Computed effects of mutations in a 64-residue minibinder against an HNH homing endonuclease

The target was an HNH homing endonuclease; the sequence used may be only one domain of it.

Target sequence: MTEIWKDIIGYEGLYQVSNLGRVKGKRMKGLYTDKDGYYHVNLYKNGKMTNTFVHRLVALNFIDNPENKAQVNHIDENKSNNAVSNLNWMTNKENINWGTGIKRAHKTLRKQPKNGKSITNGIDVFISVHEAARSTSSDRGNIYKCLKDSSKTCGGFHWSYV

Starting binder sequence: SDEVDDLMDDVDDLIDDFDIKKELLKLLVKAEDSKEGVKEVIEFLPKLPPKARRIVMKFLRKNQ

Structure prediction before any mutation:
Amino acid sequence: MTEIWKDIIGYEGLYQVSNLGRVKGKRMKGLYTDKDGYYHVNLYKNGKMTNTFVHRLVALNFIDNPENKAQVNHIDENKSNNAVSNLNWMTNKENINWGTGIKRAHKTLRKQPKNGKSITNGIDVFISVHEAARSTSSDRGNIYKCLKDSSKTCGGFHWSYV
Amino acid sequence: SDEVDDLMDDVDDLIDDFDIKKELLKLLVKAEDSKEGVKEVIEFLPKLPPKARRIVMKFLRKNQ
């Protein structure tokens, strides 16, 4: 994936963030990990230091949030992977169930292999795009677009083949 | 100012302690407007790692 840089909202001309989770000002910024494993960066403006989450900077500047969801989630559950393709916006309810659907999908496929490609939105597993669209009241065409482009979301989810 | 922000950005990776970073920034802002603030930064220098201390000292000389 080609690295793309955008000005950080509120820090235009001072700091940029990339779609791969890097931050730079005049030079590349050092990132550091908190006790929970999240990466942070310190940004300086007008004599003030702002400590902020790298995954939120990436999501805020690269991923549309029309439903105004409050949380940013790591799709692979690896908090050091802040690439835009590994991030999505989530509500608290959606975030509670993250990860269990992926684990259930791997277990189910091992026991009952099927023709065709199962897909996941990270919460549940579906045996087809048609099932996913019906179950989530989503548009099939939009799900196919998300399957082709890992940076896109449909209904607030990234979609992938299992 | 922009110069203080740039200085802090230069030393950010050299200082591990978040509270030391916050106090240094506060003192540097004060130092822009007063000789008392400059004295306080000088008195704070021993709390900085050697490389960060040298960078801050160079900044103070340039702005004296």
């Amino acid at each position: 994936m080609t690295e793309i840089w955008k000005d950080i909202i509120g820090y235009e001309g001072l700091y940029q963030v990339s779609n791969l989770g890097r931050v730079k000002g005049k030079r590349m910024k050092g990132l550091y990990t908190d006790k929970d494993g999240y990466y942070h960066v310190n940004l300086y403006k007008n004599g003030k230091m702002t400590n902020t989450f790298v995954h939120r900077l990436v999501a805020l500047n690269f991923i549309d949030n029309p439903e105004n969801k409050a949380q940013v989630n790591h799709i692979d559950e690896n908090k050091s992977n802040n690439a835009v393709s590994n991030l999505n916006w989530m509500t608290n309810k959606e975030n509670i169930n993250w990860g269990t659907g992926i684990k259930r999908a791997h277990k189910t496929l091992r026991k009952q292999p099927k023709n065709g490609k199962s897909i996941t939105n990270g919460i549940d597993v579906f045996i087809s795009v048609h099932e996913a669209a019906r179950s989530t009241s989503s548009d099939r065409g939009n799900i196919y677009k998300c399957l082709k482009d890992s940076s896109k979301t449909c209904g607030g989810f990234h979609w992938s083949y299992v | 100012s922009d110069e203080v922000d740039d200085l802090m950005d230069d030393v950010d990776d050299l200082i591990d302690d978040f509270d030391i970073k916050k106090e240094l920034l506060k003192l540097l802002v004060k130092a822009e407007d007063s000789k008392e603030g400059v004295k306080e930064v000088i008195e704070f220098l021993p709390k900085l790692p050697p490389k960060a201390r040298r960078i801050v000292m160079k900044f103070l000389r340039k702005n004296q």

All structures and binding outcomes reported here are computed predictions of interface quality, and none has been tested by experiment.

The first mutant carried four mutations on helix 1 of the binder: p.Asp6Leu, p.Asp9Asn, p.Asp12Gly and p.Asp13Asn. Together they were predicted to be severely harmful, and the starting design stayed as the template. In the template, Asp6 formed a salt bridge with target Lys26, while Asp9 and Asp12 both paired with target Lys29. Asp9 also hydrogen-bonded to Tyr15, Asp12 to Asn42 and Tyr44, and Asp13 to the backbone of Gly30. The mutant had no dependable modelled placement, so its new contacts cannot be read. Removing four negative charges facing a basic surface probably contributed, but the individual effects cannot be separated.

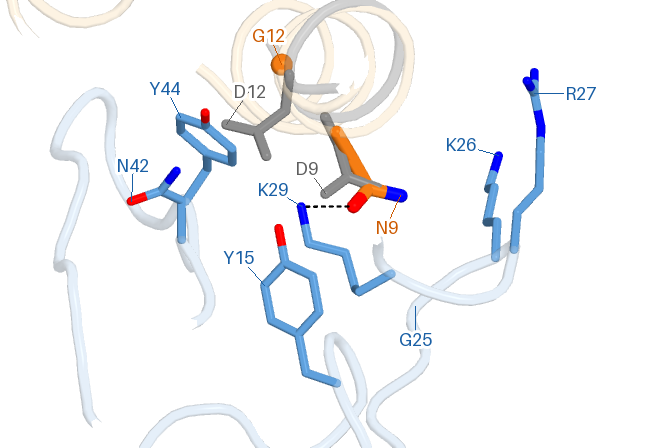
Close-up of p.Asp9Asn and p.Asp12Gly, with the old side chains gray, the new ones orange and target residues including Tyr15, Lys29, Asn42 and Tyr44 blue. Dashes in these pictures mark polar contacts in a single prediction; some don't hold up in repeat predictions, and the text doesn't count them.

The next mutant carried p.Lys21Arg alone, on helix 2. Its predicted binding was weaker than that of the template, which was retained. Lys21 had made only slight contact with target Tyr32, Asn42, Tyr44 and Met49, whereas Arg21 packed against Tyr32 and Met49. The added packing would suggest a gain, so the contacts do not explain this result.

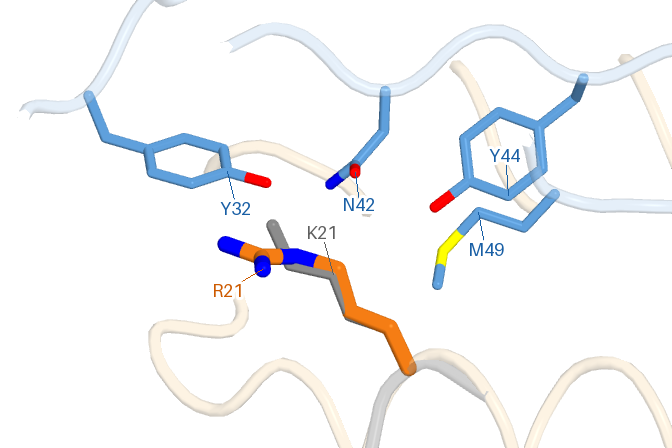
Close-up of p.Lys21Arg, with the old binder laid onto the new pose and target Tyr32, Asn42, Tyr44 and Met49 drawn.

p.Asp9Asn and p.Asp13Glu were then combined on helix 1. Predicted binding was essentially unchanged, and the template was not replaced. Asn9 gave up the charge pairing with target Lys29 but hydrogen-bonded to it, and kept both its hydrogen bond and its packing with Tyr15. Glu13 preserved the hydrogen bond to the backbone of Gly30 and packed on that residue too. Both replacements are polar, which may be why these contacts were largely maintained.

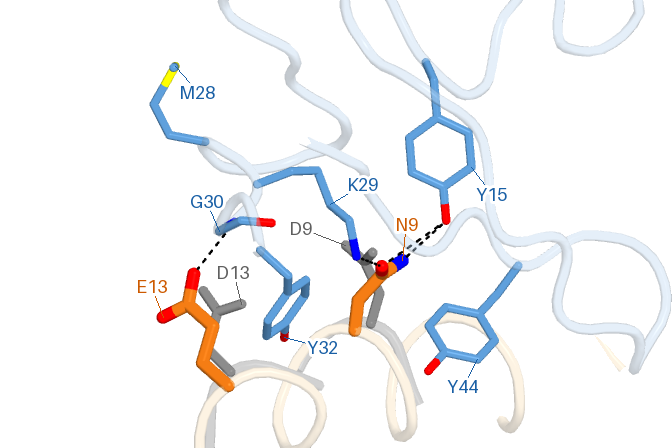
Close-up of p.Asp9Asn and p.Asp13Glu, with target residues including Tyr15, Lys29 and Gly30 drawn.

Another helix 1 pair joined p.Asp5Glu to p.Asp12Asn. This mutant was predicted to destabilize the complex strongly, so neither mutation was carried forward. Asp5 had packed on target Tyr44 and Lys45 and hydrogen-bonded to the backbone of Asn46 and Gly47; Asp12 had bridged to Lys29 and hydrogen-bonded to Asn42 and Tyr44. No trustworthy interface was modelled for the pair. Asparagine is close to aspartate in size but uncharged, so the lost charge at position 12 is a plausible cause, though the longer Glu5 may share the blame.

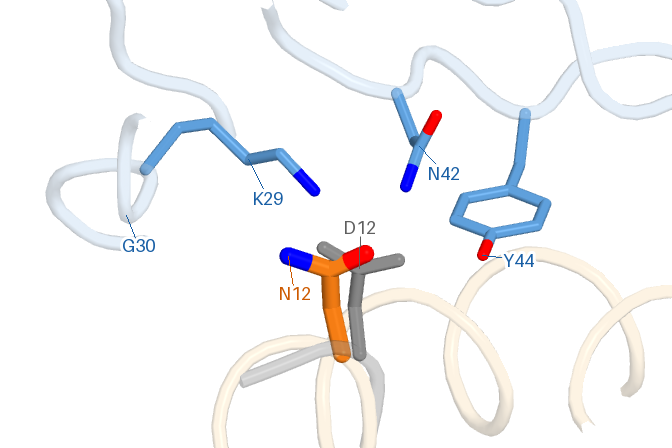
Close-up of p.Asp12Asn, with the variant laid onto the earlier design's pose and target Lys29, Gly30, Asn42 and Tyr44 drawn.

A quadruple mutant combined p.Asp5Glu and p.Asp6Phe on helix 1 with p.Phe18Val and p.Lys21Arg on helix 2. Predicted binding was far weaker, and the template stood. Phe18 had packed on target Met49 and Asn51, and the contacts of Asp5 and Asp6 were those already described. The model gave no reliable arrangement from which to read replacements. Phe6 cannot form a salt bridge with Lys26, which may have contributed, but no single mutation can be held responsible.

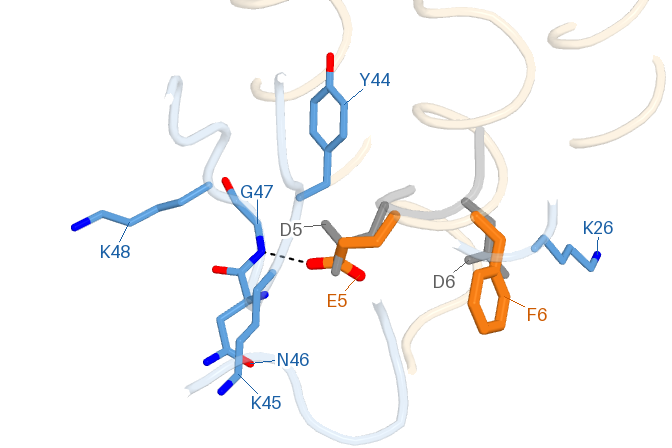
Close-up of p.Asp5Glu and p.Asp6Phe, with target residues including Lys26, Tyr44, Lys45 and Gly47 drawn.

The following mutant changed both helices, with p.Asp9Tyr, p.Asp12Arg, p.Phe18Asn and p.Leu25Tyr. The combination was predicted to be highly harmful and was not kept. Leu25 had packed on target Tyr44, Gly47, Lys48 and Met49, a broad contact for one side chain. With the binder's position in the model uncertain, the new contacts are unknown. Arg12 would place positive charge where Asp12 had met Lys29, so repulsion is one likely factor among four changes.

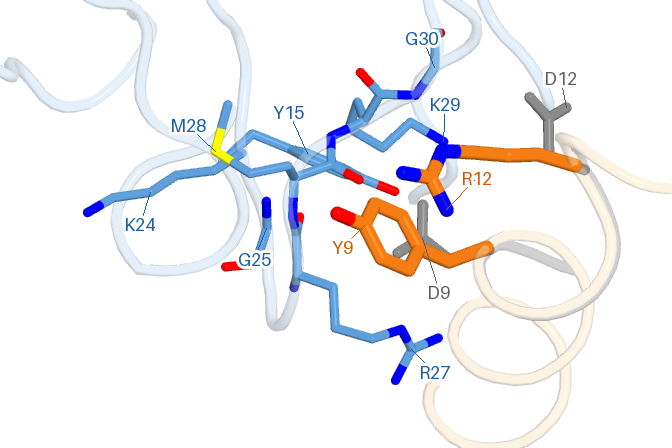
Close-up of p.Asp9Tyr and p.Asp12Arg, with the variant laid onto the earlier design's pose and target residues including Tyr15, Arg27 and Lys29 drawn.

p.Asp9Val was tested by itself. The mutation was predicted to be harmful, though less drastically so, and Asp9 remained in the template. Val9 still packed on target Tyr15, but the hydrogen bond to that residue and the salt bridge with Lys29 were gone. Valine is nonpolar and small, so it probably offered too little packing to repay the lost polar contacts.

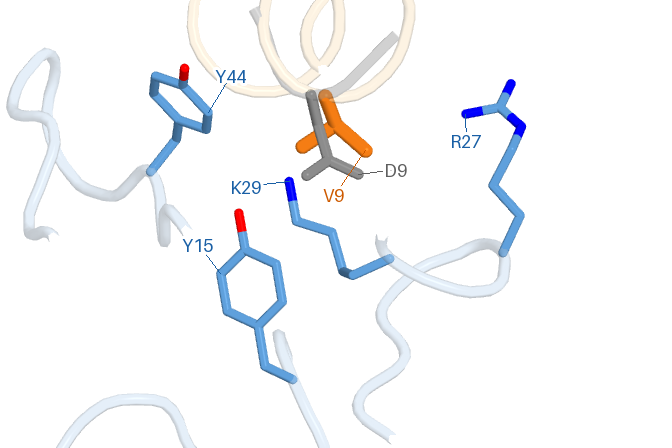
Close-up of p.Asp9Val, with target Tyr15, Arg27, Lys29 and Tyr44 drawn.

On helix 2, p.Lys22Leu was also examined alone. It was predicted to be harmless, with binding about equal to that of the template, which was kept. Lys22 and Leu22 both packed on target Met49. A lysine's long hydrocarbon chain can pack much as leucine does, which may account for the similar result.

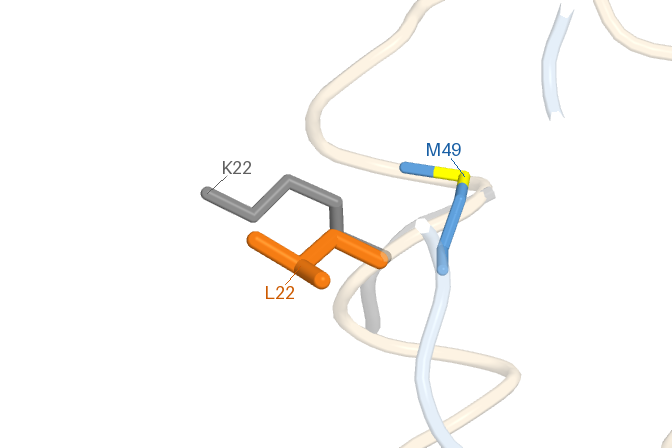
Close-up of p.Lys22Leu, with target Met49 drawn.

p.Met8Phe was a single mutation on helix 1. Predicted binding was drastically reduced, and Met8 was retained. Met8 had packed on target Tyr44, but with Phe8 the modelled interface was no longer well defined. Phenylalanine is bulkier and more rigid than methionine, so a poor fit is a reasonable inference.

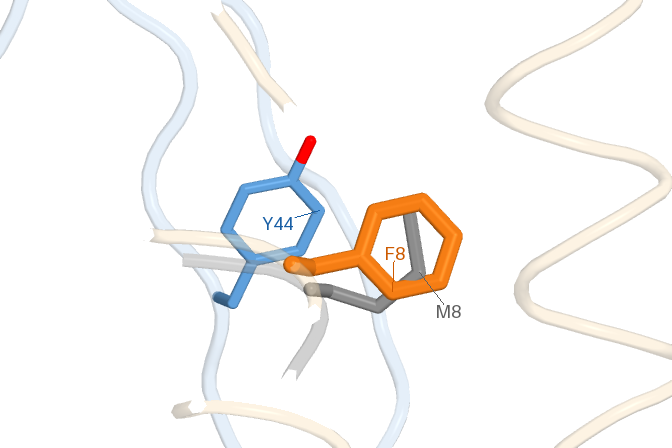
Close-up of p.Met8Phe, with target Tyr44 drawn.

Position 8 was changed again in a mutant pairing p.Met8Ile with p.Lys21Met on helix 2. This too was predicted to destabilize the complex greatly, leaving the template as it was. Neither the packing of Met8 on target Tyr44 nor the slight contacts of Lys21 could be followed into a dependable model. Isoleucine is shorter and branched, which again hints that position 8 is sensitive to shape, although Met21 may have played a part.

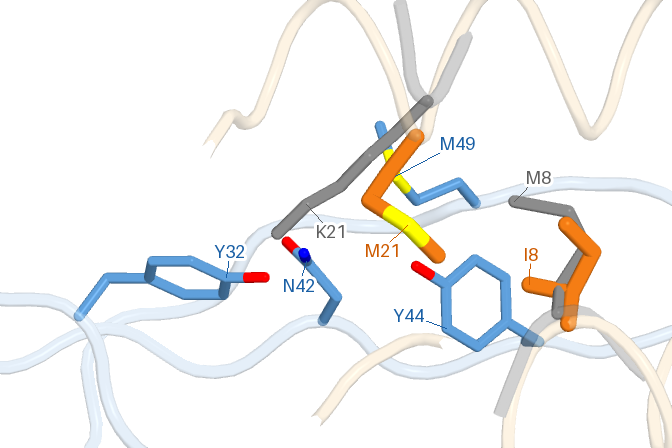
Close-up of p.Lys21Met and p.Met8Ile, with target Tyr32, Asn42, Tyr44 and Met49 drawn.

The next pair was p.Asp12Ser on helix 1 and p.Val29Leu on helix 2. Predicted binding was much weaker, and both original residues stayed. Asp12 had its salt bridge with target Lys29 and hydrogen bonds to Asn42 and Tyr44; Val29 had packed on Gly47. The mutant's contacts could not be assigned. Serine is polar but short and uncharged, so it could not replace the salt bridge, while the effect of the larger Leu29 remains unresolved.

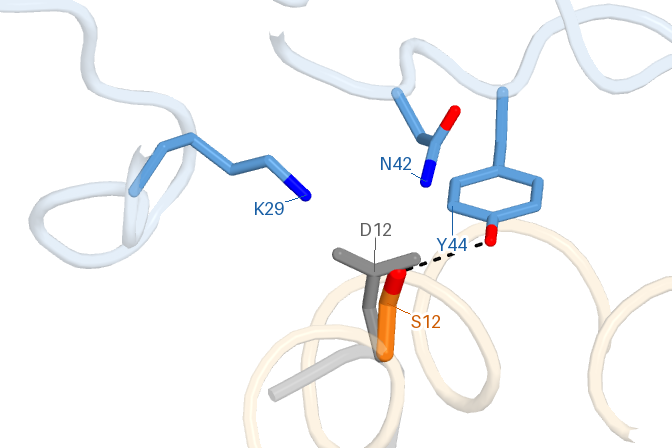
Close-up of p.Asp12Ser, with target Lys29, Asn42 and Tyr44 drawn.

p.Phe18Asn was then tested alone on helix 2. Predicted binding was improved, and Asn18 was carried into a new template. Phe18 had packed on target Met49 and Asn51; Asn18 kept the contact with Met49, gave up that with Asn51 and gained a hydrogen bond to Asn42. A polar side chain probably suits this polar neighbor better than an aromatic ring.

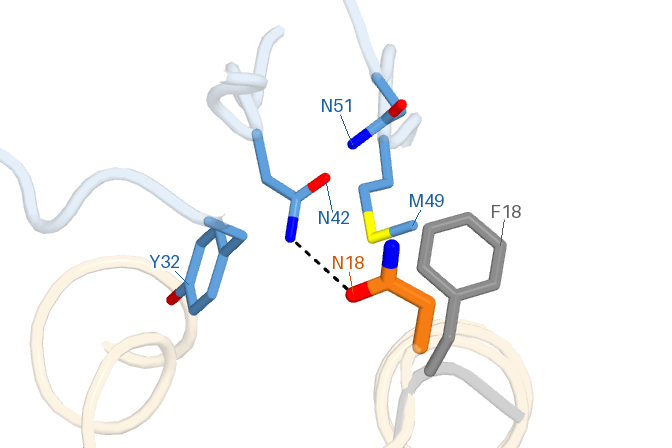
Close-up of p.Phe18Asn, with target Tyr32, Asn42, Met49 and Asn51 drawn.

From that template, a mutant combined p.Asn18Gln and p.Lys21Pro, both on helix 2. It was predicted to be severely harmful, so Asn18 and Lys21 were kept. The hydrogen bond from Asn18 to target Asn42 and its packing on Met49 could not be traced in the mutant, whose modelled placement was unreliable. Proline disrupts helices, so Pro21 is a likely contributor, but the longer Gln18 was not tested separately.

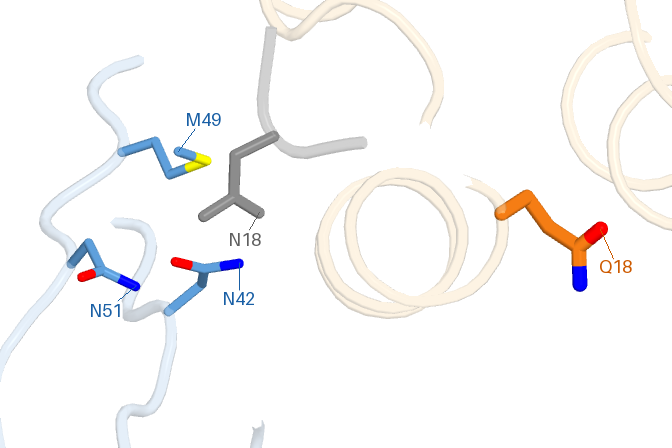
Close-up of p.Asn18Gln, with the variant laid onto the earlier design's pose and target Asn42, Met49 and Asn51 drawn.

Four helix 1 mutations came next: p.Asp6Asn, p.Asp10Ser, p.Asp12His and p.Asp13Glu. Together they greatly reduced predicted binding, and the template did not change. Asp6 and Asp10 had formed salt bridges with target Lys26 and Arg27, respectively. Asp12 had paired with Lys29 and hydrogen-bonded to Tyr32, Asn42 and Tyr44, while Asp13 had hydrogen-bonded to Tyr32 and the Gly30 backbone. No replacement contacts could be established. The loss of three acidic side chains near basic residues is the simplest explanation, without singling out any one.

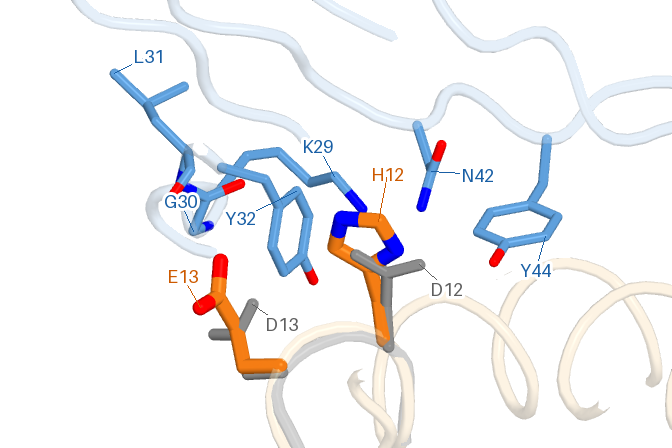
Close-up of p.Asp12His and p.Asp13Glu, with the variant laid onto the earlier design's pose and target residues including Lys29, Gly30, Tyr32 and Asn42 drawn.

p.Lys21Arg returned on helix 2, now alongside p.Lys62Arg on helix 4. Predicted binding was stronger, and both mutations entered the template. Arg21 hydrogen-bonded to target Tyr32 and packed on Tyr32 and Met49, where Lys21 had made only slight contact. Position 62 had no steady target contact before or after. The hydrogen bond, absent when Arg21 was tried beside Phe18, may help explain the different outcome, but the share due to Arg62 is unknown.

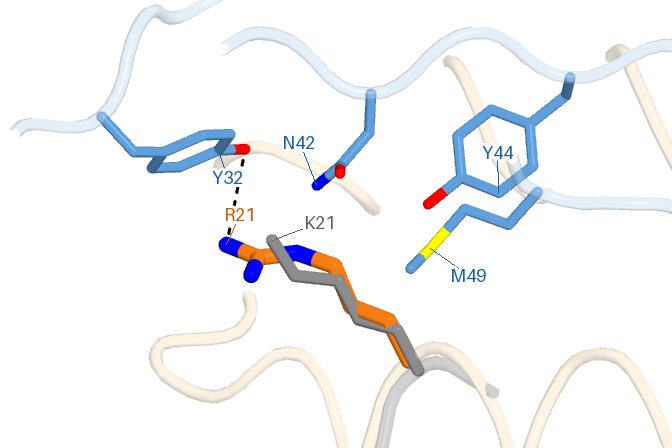
Close-up of p.Lys21Arg, with target Tyr32, Asn42, Tyr44 and Met49 drawn.

The next mutant joined p.Asp9Phe on helix 1 to p.Lys22Arg and p.Lys26Arg on helix 2 and p.Lys35Glu on helix 3. The set was predicted to stabilize the complex, and all four mutations were carried forward. Asp9 had hydrogen-bonded to and packed on target Tyr15 and bridged to Lys29. Phe9 lost those polar links but packed on Tyr15, Gly25, Lys26, Arg27 and Lys29. Arg22 still packed on Met49, positions 26 and 35 lacked steady target contacts, and the unchanged Asp10 gained a salt bridge with Lys26. The large aromatic ring may have offset the lost polar contacts, although the four mutations were not separated.

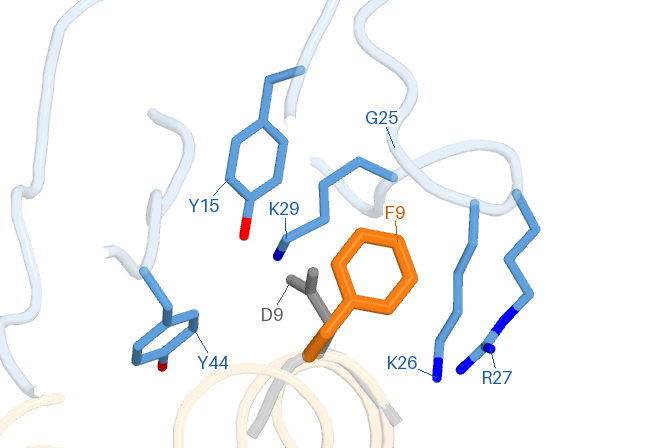
Close-up of p.Asp9Phe, with target residues including Tyr15, Gly25, Lys26, Arg27 and Lys29 drawn.

Two helix 2 positions were revisited with p.Asn18Tyr and p.Arg21Lys. Predicted binding was weaker, and the template kept Asn18 and Arg21. Tyr18 packed on target Met49 and Asn51 but lost the hydrogen bond to Asn42; Lys21 lost the hydrogen bond to Tyr32 and again made only slight contacts. Asp13 gained a salt bridge with Lys29, evidently without making up the difference. The loss of two hydrogen bonds is a plausible reason for the decline.

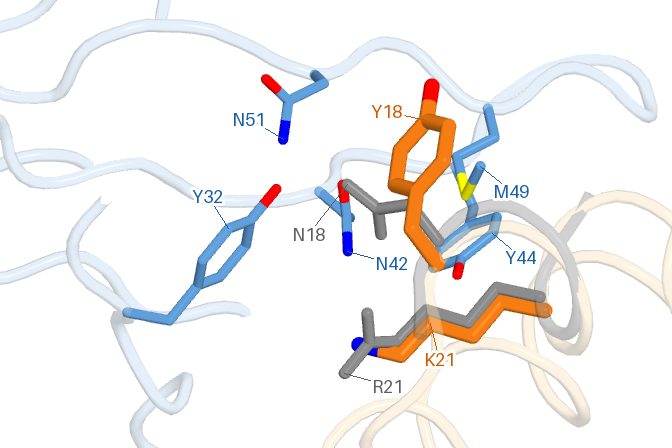
Close-up of p.Arg21Lys and p.Asn18Tyr, with target Tyr32, Asn42, Tyr44, Met49 and Asn51 drawn.

The last mutant combined p.Phe9Glu on helix 1 with p.Asp19Asn, p.Arg21Lys and p.Arg22Tyr on helix 2. It was predicted to be harmful, and none of its mutations was retained. Glu9 hydrogen-bonded to target Tyr15, bridged to Lys29 and packed on both, but lost Phe9's contacts with Gly25, Lys26 and Arg27. Asp10 also lost its salt bridge with Lys26. Lys21 kept the hydrogen bond to Tyr32 but not the packing there, Tyr22 still packed on Met49, and position 19 had no steady target contact. The narrower packing of Glu9 may have mattered, but the changes were not isolated.

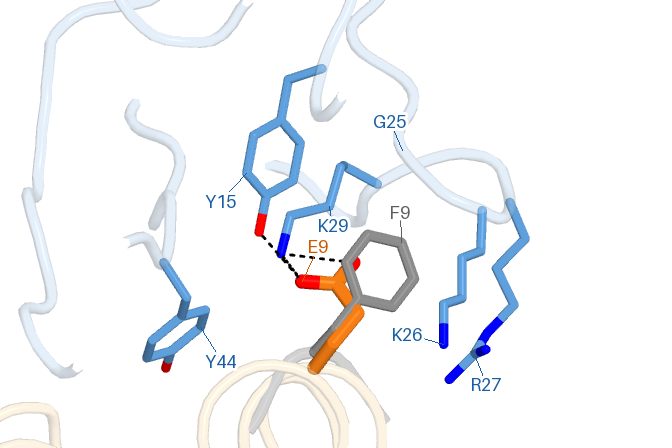
Close-up of p.Phe9Glu, with target residues including Tyr15, Gly25, Lys26, Arg27 and Lys29 drawn.

The best design was therefore the template carrying p.Asp9Phe, p.Phe18Asn, p.Lys21Arg, p.Lys22Arg, p.Lys26Arg, p.Lys35Glu and p.Lys62Arg. Its predicted binding was far stronger than that of the starting design.

Final binder sequence: SDEVDDLMFDVDDLIDDNDIRRELLRLLVKAEDSEEGVKEVIEFLPKLPPKARRIVMKFLRRNQ

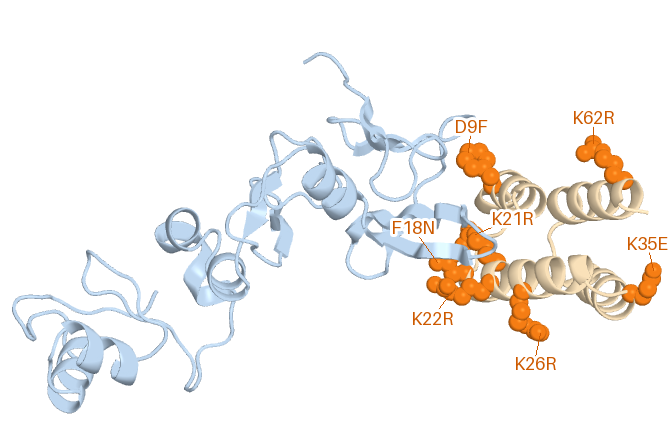
The whole final complex, with the target pale blue, the binder pale orange and the side chains that differ from the start shown as orange spheres.

For this target, the predictions favor an acidic helix 1 facing the basic residues Lys26, Arg27 and Lys29. Asp12 appears most important: every mutant that replaced it fared far worse, although always with other changes present. Keeping Asp5, Asp6 and Asp10 is also favored, with the same reservation, whereas Glu was tolerated at position 13 when paired with Asn9. Position 8 favors Met for packing on Tyr44; Phe alone was strongly unfavorable. Position 9 accepts a polar side chain, but a broad aromatic one such as Phe may do better, while small, nonpolar Val is best avoided. On helix 2, Asn18 is favored for its link to Asn42, and Arg21 looks useful beside it through Tyr32, though not beside Phe18. Position 22 is more permissive, needing mainly a side chain that packs on Met49. Leu25 and Val29 are reasonable to keep for their packing, but their importance was never isolated. The clearest things to avoid are loss of negative charge near the basic residues, changes of shape at position 8, and proline within helix 2.